Designing a minibinder against the selenium metabolism protein YedF

The target is the sulfurtransferase-like selenium metabolism protein YedF from a Nitrospirota bacterium, or possibly one domain of it.

Target sequence: MDRGRKGARKIEGLMSDTKAKDMLLVFATDSIGKEEDIGKVLVKGFFETIKTTKEIPHTIFFMNAGVNLTTRNIEIVSLLKELQAMGVEIFSCGTCLKYYGLEAELKVGYRGTTNHIVEGMKDFAKTVWIG

Starting binder sequence: NYLDLLSPEQIRRFRRYYRRYGISAELPQDLVDYARSQGDAGHSYFRLRRAAKAVARRLGAPEREMSDLIQDLNGRTLFAFFEYFAENPEELRQ

Structure prediction before any mutation:
């Protein structure tokens, strides 16, 4: 009991300087809203705004067509690398990467699974789903 | 039984990392204690990953190498690795 609390507090102390919001962002599209040019412009604006305001989520999980943003879309990959350098954890759905033939093309972050999303929904104070 | 979640190859990879970077035998128990303090979220992959990476950062061990080691795990399996080394501290001695 007292020892268990001491160990837990030790670990918590190592994480106390994290500035990210307690938020999981699931990004399931490469075009916000409908599949239109404006939706792609909005994706760029969204990540630029997060970077500029420093309102960063703890983790971004890309799935469905969103995996294009961590592979093919070099402009967004560049923005995501900047967010990663700010401490954001980035994942792309492995099944989705396989579906699009992009397994070898992941340029930022790590491969993850839908199991990680389900666990994350329980872990984070807020889960935001775009797409 | 958590041992059913663990492969010998993954245990060897964790052991190699822990030994190479001097992670003390008490830290796996601290990670178990942290996980249990989180209640229902104690097996959350993202919470445990963050904790594991924070430990690596504190010790000057490579966080990317830790991330690579755990990227394909789920939360229950990652917790099981903490448990394994907490219950088998001799694994971390030379």
């Amino acid at each position: 009991m007292d020892r268990g609390r001491k160990g837990a507090r030790k670990i918590e102390g190592l994480m106390s300087d994290t500035k990210a919001k307690d938020m999981l962002l699931v990004f399931a599209t490469d075009s916000i809203g409908k599949e239109e040019d404006i939706g792609k412009v909005l994706v760029k604006g969204f990540f630029e705004t997060i970077k500029t305001t420093k309102e960063i989520p703890h983790t971004i999980f890309f799935m469905n067509a969103g995996v294009n943003l961590t592979t093919r879309n070099i402009e967004i990959v560049s923005l995501l690398k900047e967010l990663q350098a700010m401490g954001v954890e980035i994942f792309s759905c492995g099944t989705c990467l396989k579906y699009y033939g992009l397994e070898a093309e992941l340029k930022v972050g790590y491969r993850g699974t839908t199991n990680h999303i389900v666990e994350g929904m329980k872990d984070f104070a807020k889960t935001v789903w775009i797409g | 039984n958590y041992l059913d979640l663990l492969s010998p190859e993954q245990i060897r990879r964790f052991r190699r990392y822990y030994r190479r970077y001097g992670i003390s035998a008490e830290l796996p128990q601290d990670l178990v204690d942290y996980a249990r303090s989180q209640g229902d979220a104690g097996h959350s992959y993202f919470r445990l990953r963050r904790a594991a990476k924070a430990v690596a950062r504190r010790l000057g061990a490579p966080e990317r190498e830790m991330s690579d080691l755990i990227q394909d795990l789920n939360g229950r399996t990652l917790f099981a690795f903490f448990e394994y080394f907490a219950e088998n501290p001799e694994e971390l001695r030379q």

All structures and outcomes here come from prediction and scoring by computer, and none has been confirmed by experiment.

Binder Asp68 grazes the target's Tyr110, and binder Asn74, in a loop, lies at the edge of the target's Asn115 and Glu119. What happens with the replacements D68E and N74D together?

Result: The mutant is far inferior to the starting design by the score, and it cannot be placed reliably on the target. An acid near Glu119 might be repelled, but such faint original contacts do not explain so large a loss. The starting design remains the running best.

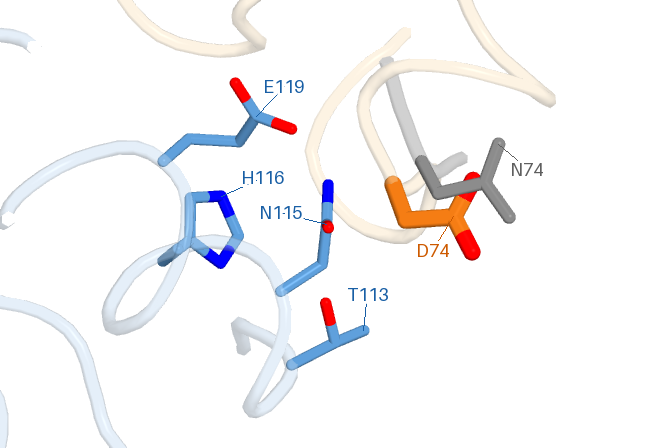
Binder replacement N74D near target Thr113, Asn115, His116 and Glu119, with the old side chain gray, the new one orange and target residues blue. Only one of the repeated predictions is pictured each time, with dashes for its possible hydrogen bonds; the discussion ignores those that don't recur across predictions.

Ala51, in the binder's third helix, only brushes the target's Ile11 and Met15. How does the larger side chain of A51V fare?

Result: The modelled interface deteriorates, and alanine stays. Valine does rest against both hydrophobic residues, so added contact is not enough. Its branched side chain may sit poorly in the helix or crowd the site.

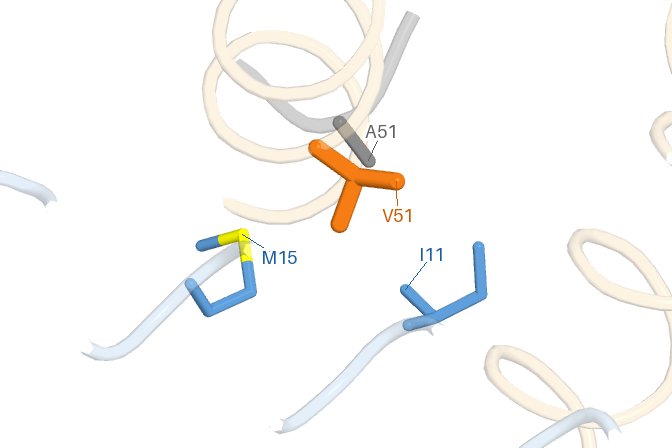
Binder replacement A51V beside target Ile11 and Met15.

Arg47, in the same binder helix, forms a salt bridge with the target's Asp123 and a hydrogen bond to its backbone. What does R47H do?

Result: The score is essentially unchanged, and the replacement is not kept. Histidine hydrogen-bonds to the target's Asp22 and touches Phe124. Either these contacts compensate or the salt bridge contributes little.

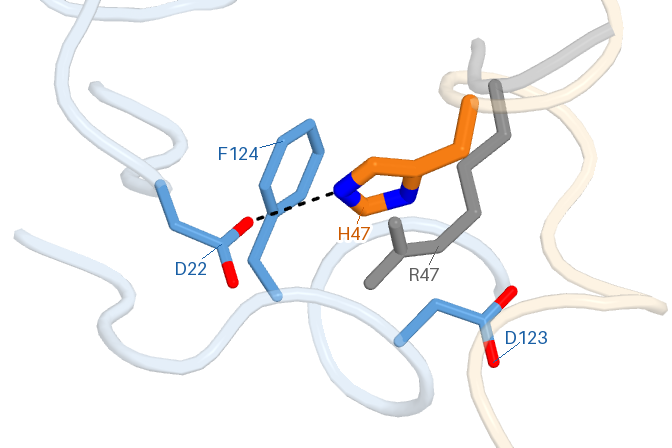
Binder replacement R47H with target Asp22, Asp123 and Phe124.

One turn along, binder Arg50 lies against the target's Met15 and His58. What follows from R50Q?

Result: The mutant is predicted to bind more tightly and becomes the running best. Glutamine keeps the His58 contact and hydrogen-bonds to the target's Glu89, while binder Tyr45 gains a hydrogen bond to target His116. A shorter, neutral side chain may fit better here, since the arginine had no salt bridge to offset its bulk and charge.

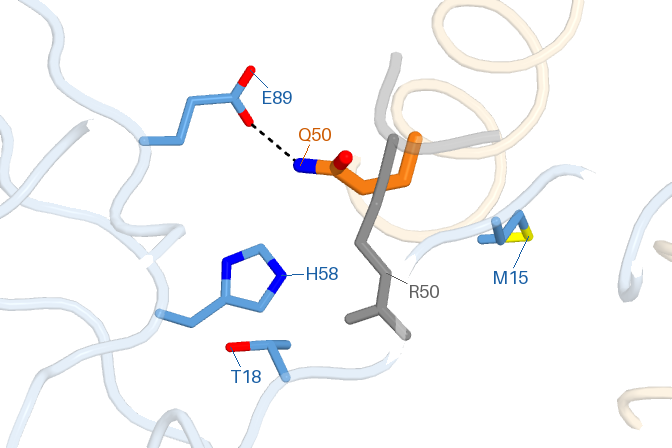
Binder replacement R50Q among target Met15, Thr18, His58 and Glu89.

Asp30, in the binder's second helix, touches the target's Gly7 and Ile11 and pairs with Lys10. Binder Phe46, in the third helix, nestles among target residues including Phe91, His116, Gly120 and Phe124. What is the effect of D30G with F46R?

Result: The pair is predicted to be severely damaging, leaving no dependable bound arrangement, and is discarded. Arginine would bring charge into a largely aromatic pocket, while glycine removes a salt bridge and may loosen its helix. Either could be responsible.

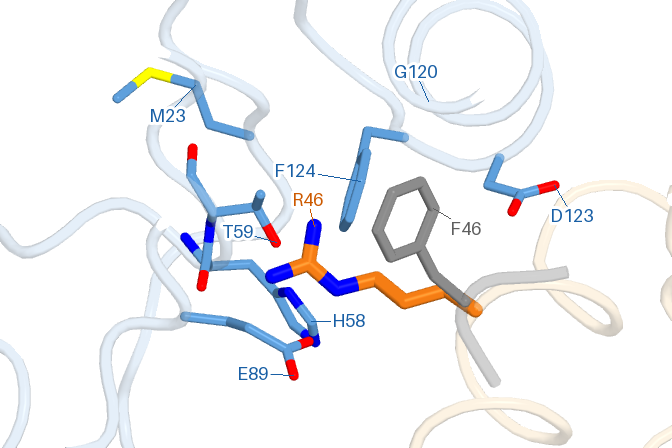
Binder replacement F46R laid onto the earlier design's pose, near target Thr59, Gly120, Asp123 and Phe124.

Now take the same Phe46 together with binder Arg58, which leans on the target's Leu14 farther along the helix. How do F46W and R58H perform?

Result: The modelled interface improves, and both replacements enter the running best. Tryptophan contacts the target's Lys21, Thr59, Phe91, His116 and Phe124 and hydrogen-bonds to the backbone of His116. Binder His58 retains the Leu14 contact. The larger ring, with its hydrogen-bond donor, plausibly suits the pocket, though the gain cannot be assigned to one replacement.

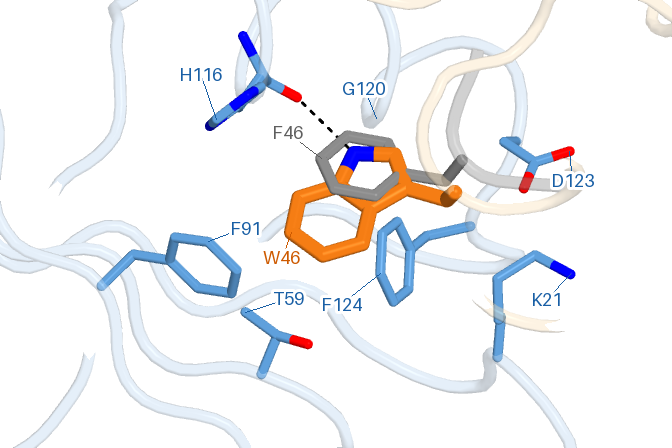
Binder replacement F46W among target Lys21, Thr59, Phe91, His116 and Phe124.

Leu31, in the binder's second helix, rests on the target's Ile11. What comes of L31K?

Result: The mutant is predicted to bind far more weakly, with no trustworthy placement on the target, so leucine stays. Lysine probably fails because it brings a charge to a greasy contact between helices.

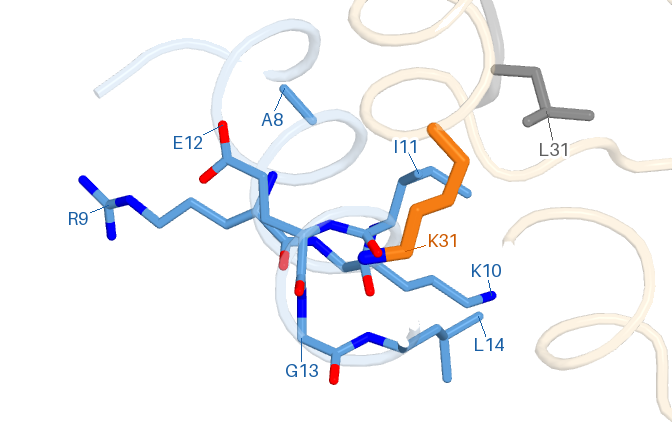
Binder replacement L31K laid onto the earlier design's pose, beside target Ala8 through Leu14.

Binder Arg47 still pairs with the target's Asp123, and binder Asp68, in the fourth helix, hardly reaches target Tyr110. What about R47S with D68E?

Result: The pair is predicted to be tolerated, with no real gain, and is not carried forward. Residue 47 now hydrogen-bonds to Asp123 through its backbone, and Glu68 lies against Tyr110. Again the salt bridge at 47 looks dispensable.

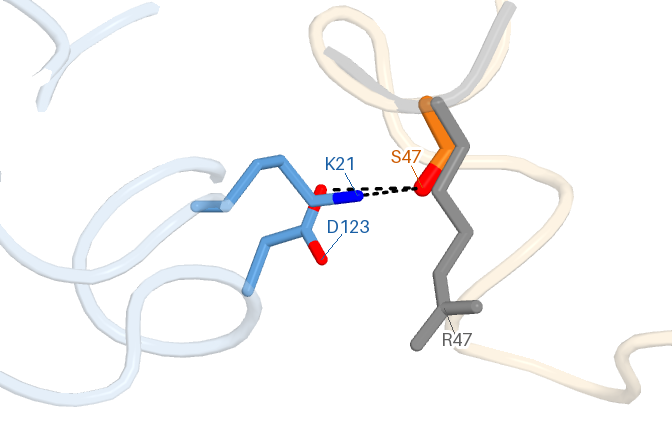
Binder replacement R47S near target Lys21 and Asp123.

Suppose R47S, which removes that Asp123 salt bridge, is combined with N74D, at a binder loop residue now touching the target's Asn115. Where does the score go?

Result: It stays about level, and the running best is unchanged. Ser47 makes only glancing contacts, while Asp74 keeps Asn115 but sits near the like charge of target Glu119. D68E and N74D have each now been tolerated alongside R47S, so their earlier joint failure may depend on the combination or on the surrounding sequence.

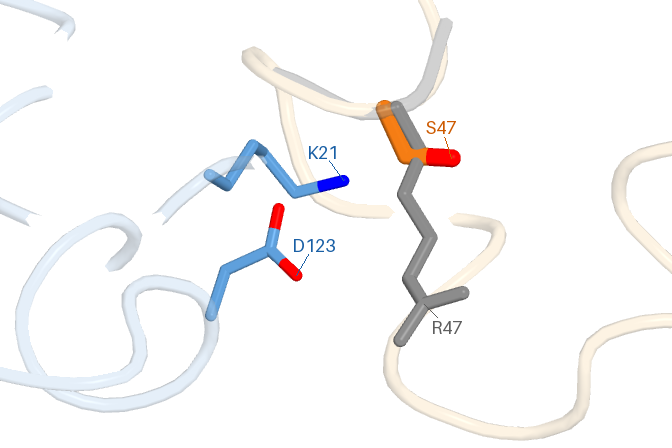
Binder replacement R47S with target Lys21 and Asp123.

In that binder loop, Asp72 now only skims the target's Arg111, Thr113 and His116. What happens when D72M accompanies N74D, next to target Asn115?

Result: This mutant is inferior by the score and is set aside. Met72 makes a backbone hydrogen bond to His116 without settling its side chain on the target, and Asp74 again approaches Glu119. Repulsion may contribute, but N74D was tolerated in the previous mutant, so the cause is uncertain.

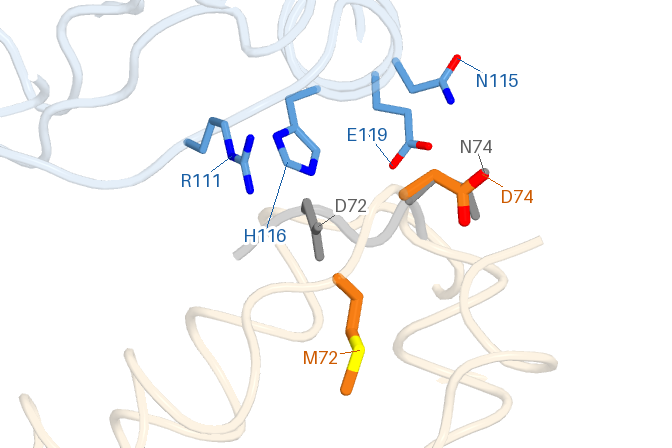
Binder replacements N74D and D72M near target Arg111, Asn115, His116 and Glu119.

Binder Asp30 forms a salt bridge with the target's Lys10, and binder Lys53, in the third helix, forms one with target Glu89. How does the design respond to D30N and K53T?

Result: The modelled interface holds about steady, and neither replacement is kept. Both bridges disappear, although Asn30 still touches the target's Gly7 and Ile11. Binder Glu26 picks up Lys10, which may offset part of the loss.

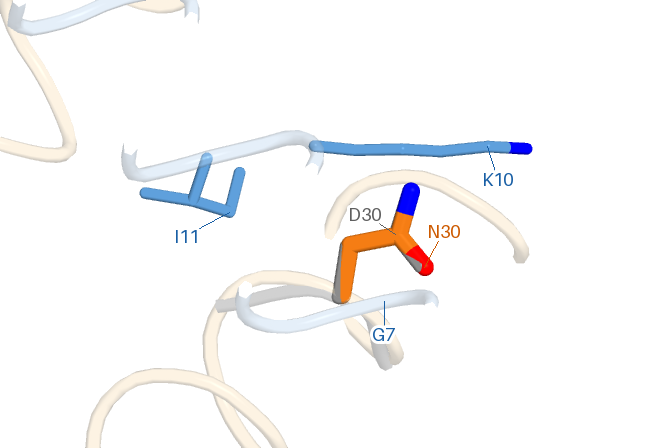
Binder replacement D30N beside target Gly7, Lys10 and Ile11.

Pro28, in the binder's second helix, has no lasting contact with the target, and binder Asp72 has only its faint ones around target Arg111. What do P28L and D72M do together?

Result: The pair is predicted to be advantageous and joins the running best. Met72 now lies along the target's Arg111, Gly112 and Thr113, while Leu28 makes no steady contact. The flexible methionine may cover this stretch better, and leucine may alter the binder's own helix. Since D72M lost ground when paired with N74D, it cannot take the credit alone.

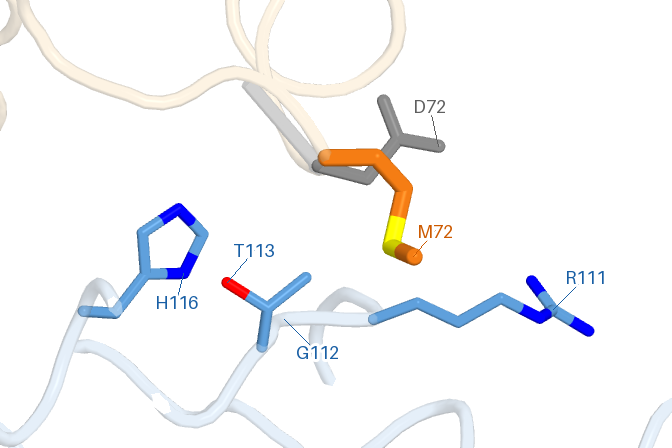
Binder replacement D72M with target Arg111, Gly112, Thr113 and His116.

Binder Trp46 occupies the pocket lined by the target's Thr59, Phe91, His116 and Phe124. What is the outcome of W46M?

Result: The modelled interface deteriorates sharply, and tryptophan stays. Methionine touches target His116, Glu119 and Phe124 but loses Lys21, Thr59, Phe91 and the hydrogen bond to the His116 backbone. Hydrophobicity alone seems insufficient without a broad ring.

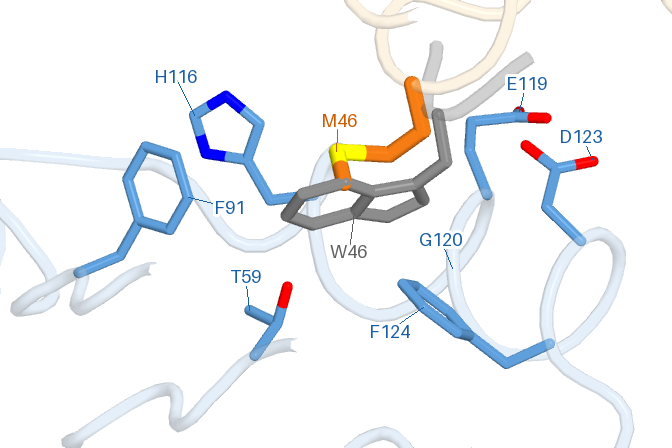
Binder replacement W46M among target Thr59, Phe91, His116, Glu119 and Phe124.

Asp33, within the binder's second helix, touches the target's Gly4. How does D33P fare?

Result: The mutant is far inferior by the score and is dropped. Proline still touches Gly4, but binder Leu31 loses target Ile11 and binder Trp46 loses target Lys21. Proline cannot donate a helical backbone hydrogen bond, so it probably distorts the helix and displaces other contacts.

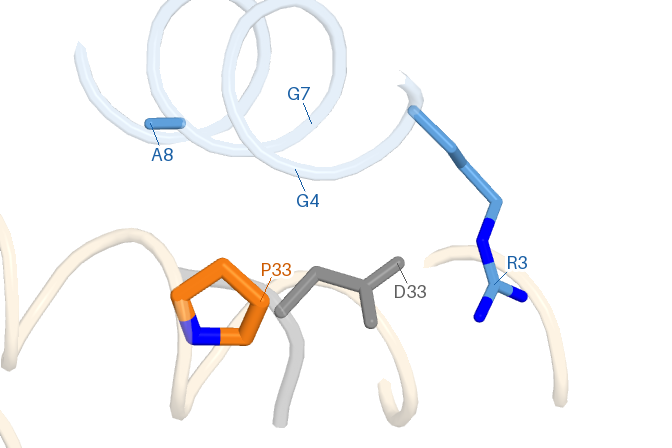
Binder replacement D33P beside target Arg3, Gly4, Gly7 and Ala8.

Binder Tyr45 rests on the target's His116 and hydrogen-bonds through its backbone to Glu119. Binder Gln71, in the fourth helix, lies against target Tyr110 and Arg111 and hydrogen-bonds to the Arg111 backbone. What follows from Y45L with Q71D?

Result: Predicted binding is much weaker, and both original residues remain. The binder shifts on the target, leaving Leu45 without a steady partner. Asp71 pairs with target Lys122 but also nears the negative Glu119. Losing either original anchor might explain the shift.

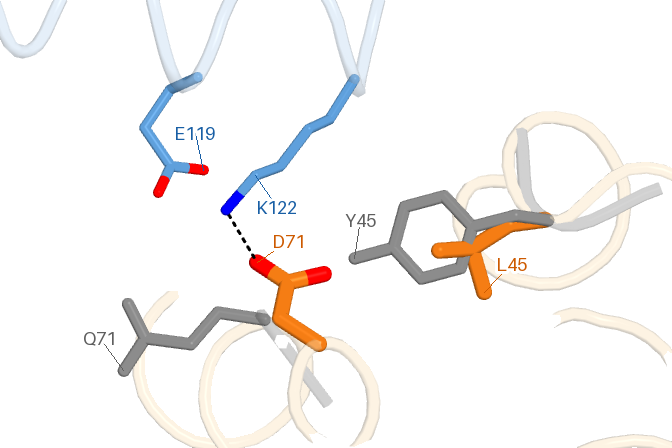
Binder replacements Q71D and Y45L near target Glu119 and Lys122, with the old binder laid onto the new pose.

Binder Met72 stretches across the target's Arg111, Gly112 and Thr113. What does M72F do there?

Result: The replacement is predicted to be strongly damaging, so methionine stays. Phenylalanine keeps Arg111 and Thr113 but loses Gly112, and binder Arg47 loses its bridge to target Asp123. A rigid ring may follow this surface less well than a flexible chain, though the contact changes are modest for such a loss.

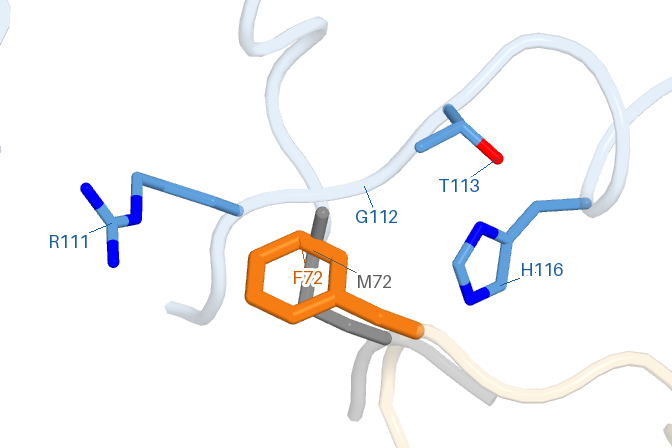
Binder replacement M72F with target Arg111, Gly112, Thr113 and His116.

Consider binder Trp46 again, with its ring against the target's Phe91 and its hydrogen bond to the His116 backbone. What comes of W46V?

Result: The mutant is predicted to bind far more weakly and is not kept. Valine reaches only target Glu119, Asp123 and Phe124, and binder Gln50 loses its contacts with target Thr18 and Lys19. Like methionine, valine appears unable to fill the pocket.

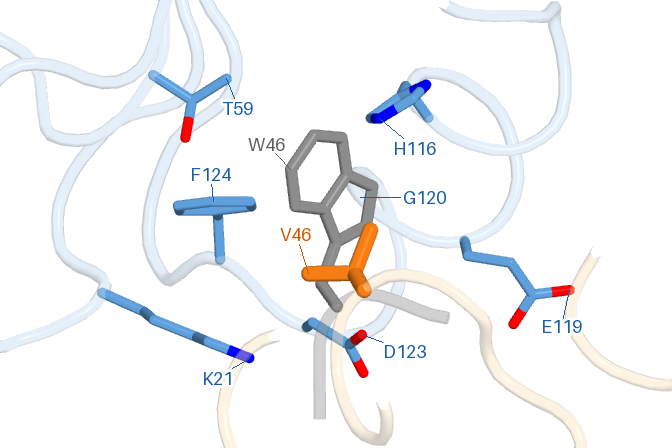
Binder replacement W46V near target Thr59, His116, Glu119, Asp123 and Phe124.

The best design overall carries P28L, F46W, R50Q, R58H and D72M. It is far superior to the starting design by the score, and its interface is predicted with confidence.

Final binder sequence: NYLDLLSPEQIRRFRRYYRRYGISAELLQDLVDYARSQGDAGHSYWRLRQAAKAVARHLGAPEREMSDLIQMLNGRTLFAFFEYFAENPEELRQ

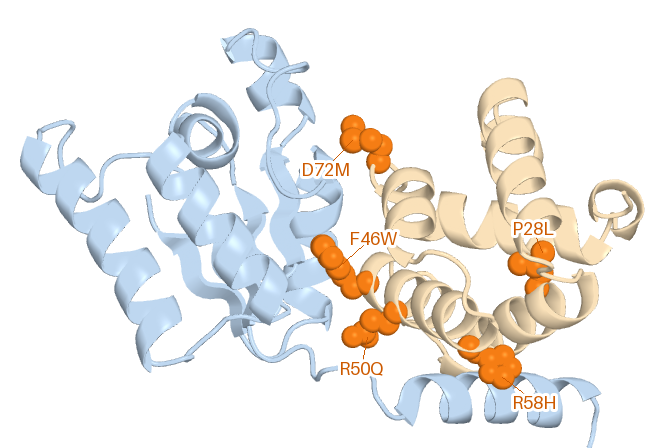
The final complex, with the target pale blue, the binder pale orange and the side chains that differ from the start shown as orange spheres.

What, then, does this target want from a binder? The predictions favor a large aromatic residue at binder position 46, with tryptophan in the best design, facing target Thr59, Phe91, His116 and Phe124. Methionine and valine do much worse there. They also favor hydrophobic Leu31 against target Ile11, on a helical face that binder Tyr34 covers as well, and an undistorted helix through position 33.

Elsewhere on the binder, the predictions prefer neutral glutamine to arginine at 50, alanine to valine at 51, and flexible methionine to phenylalanine at 72, over target Arg111 to Thr113. Binder Tyr45 and Gln71 are worth retaining, although they were only replaced together. The salt bridges from binder positions 30, 47 and 53 appear more negotiable. The things to avoid are charge at hydrophobic contacts, proline within the second helix and an underfilled aromatic pocket, while an added acid near target Glu119 calls for caution.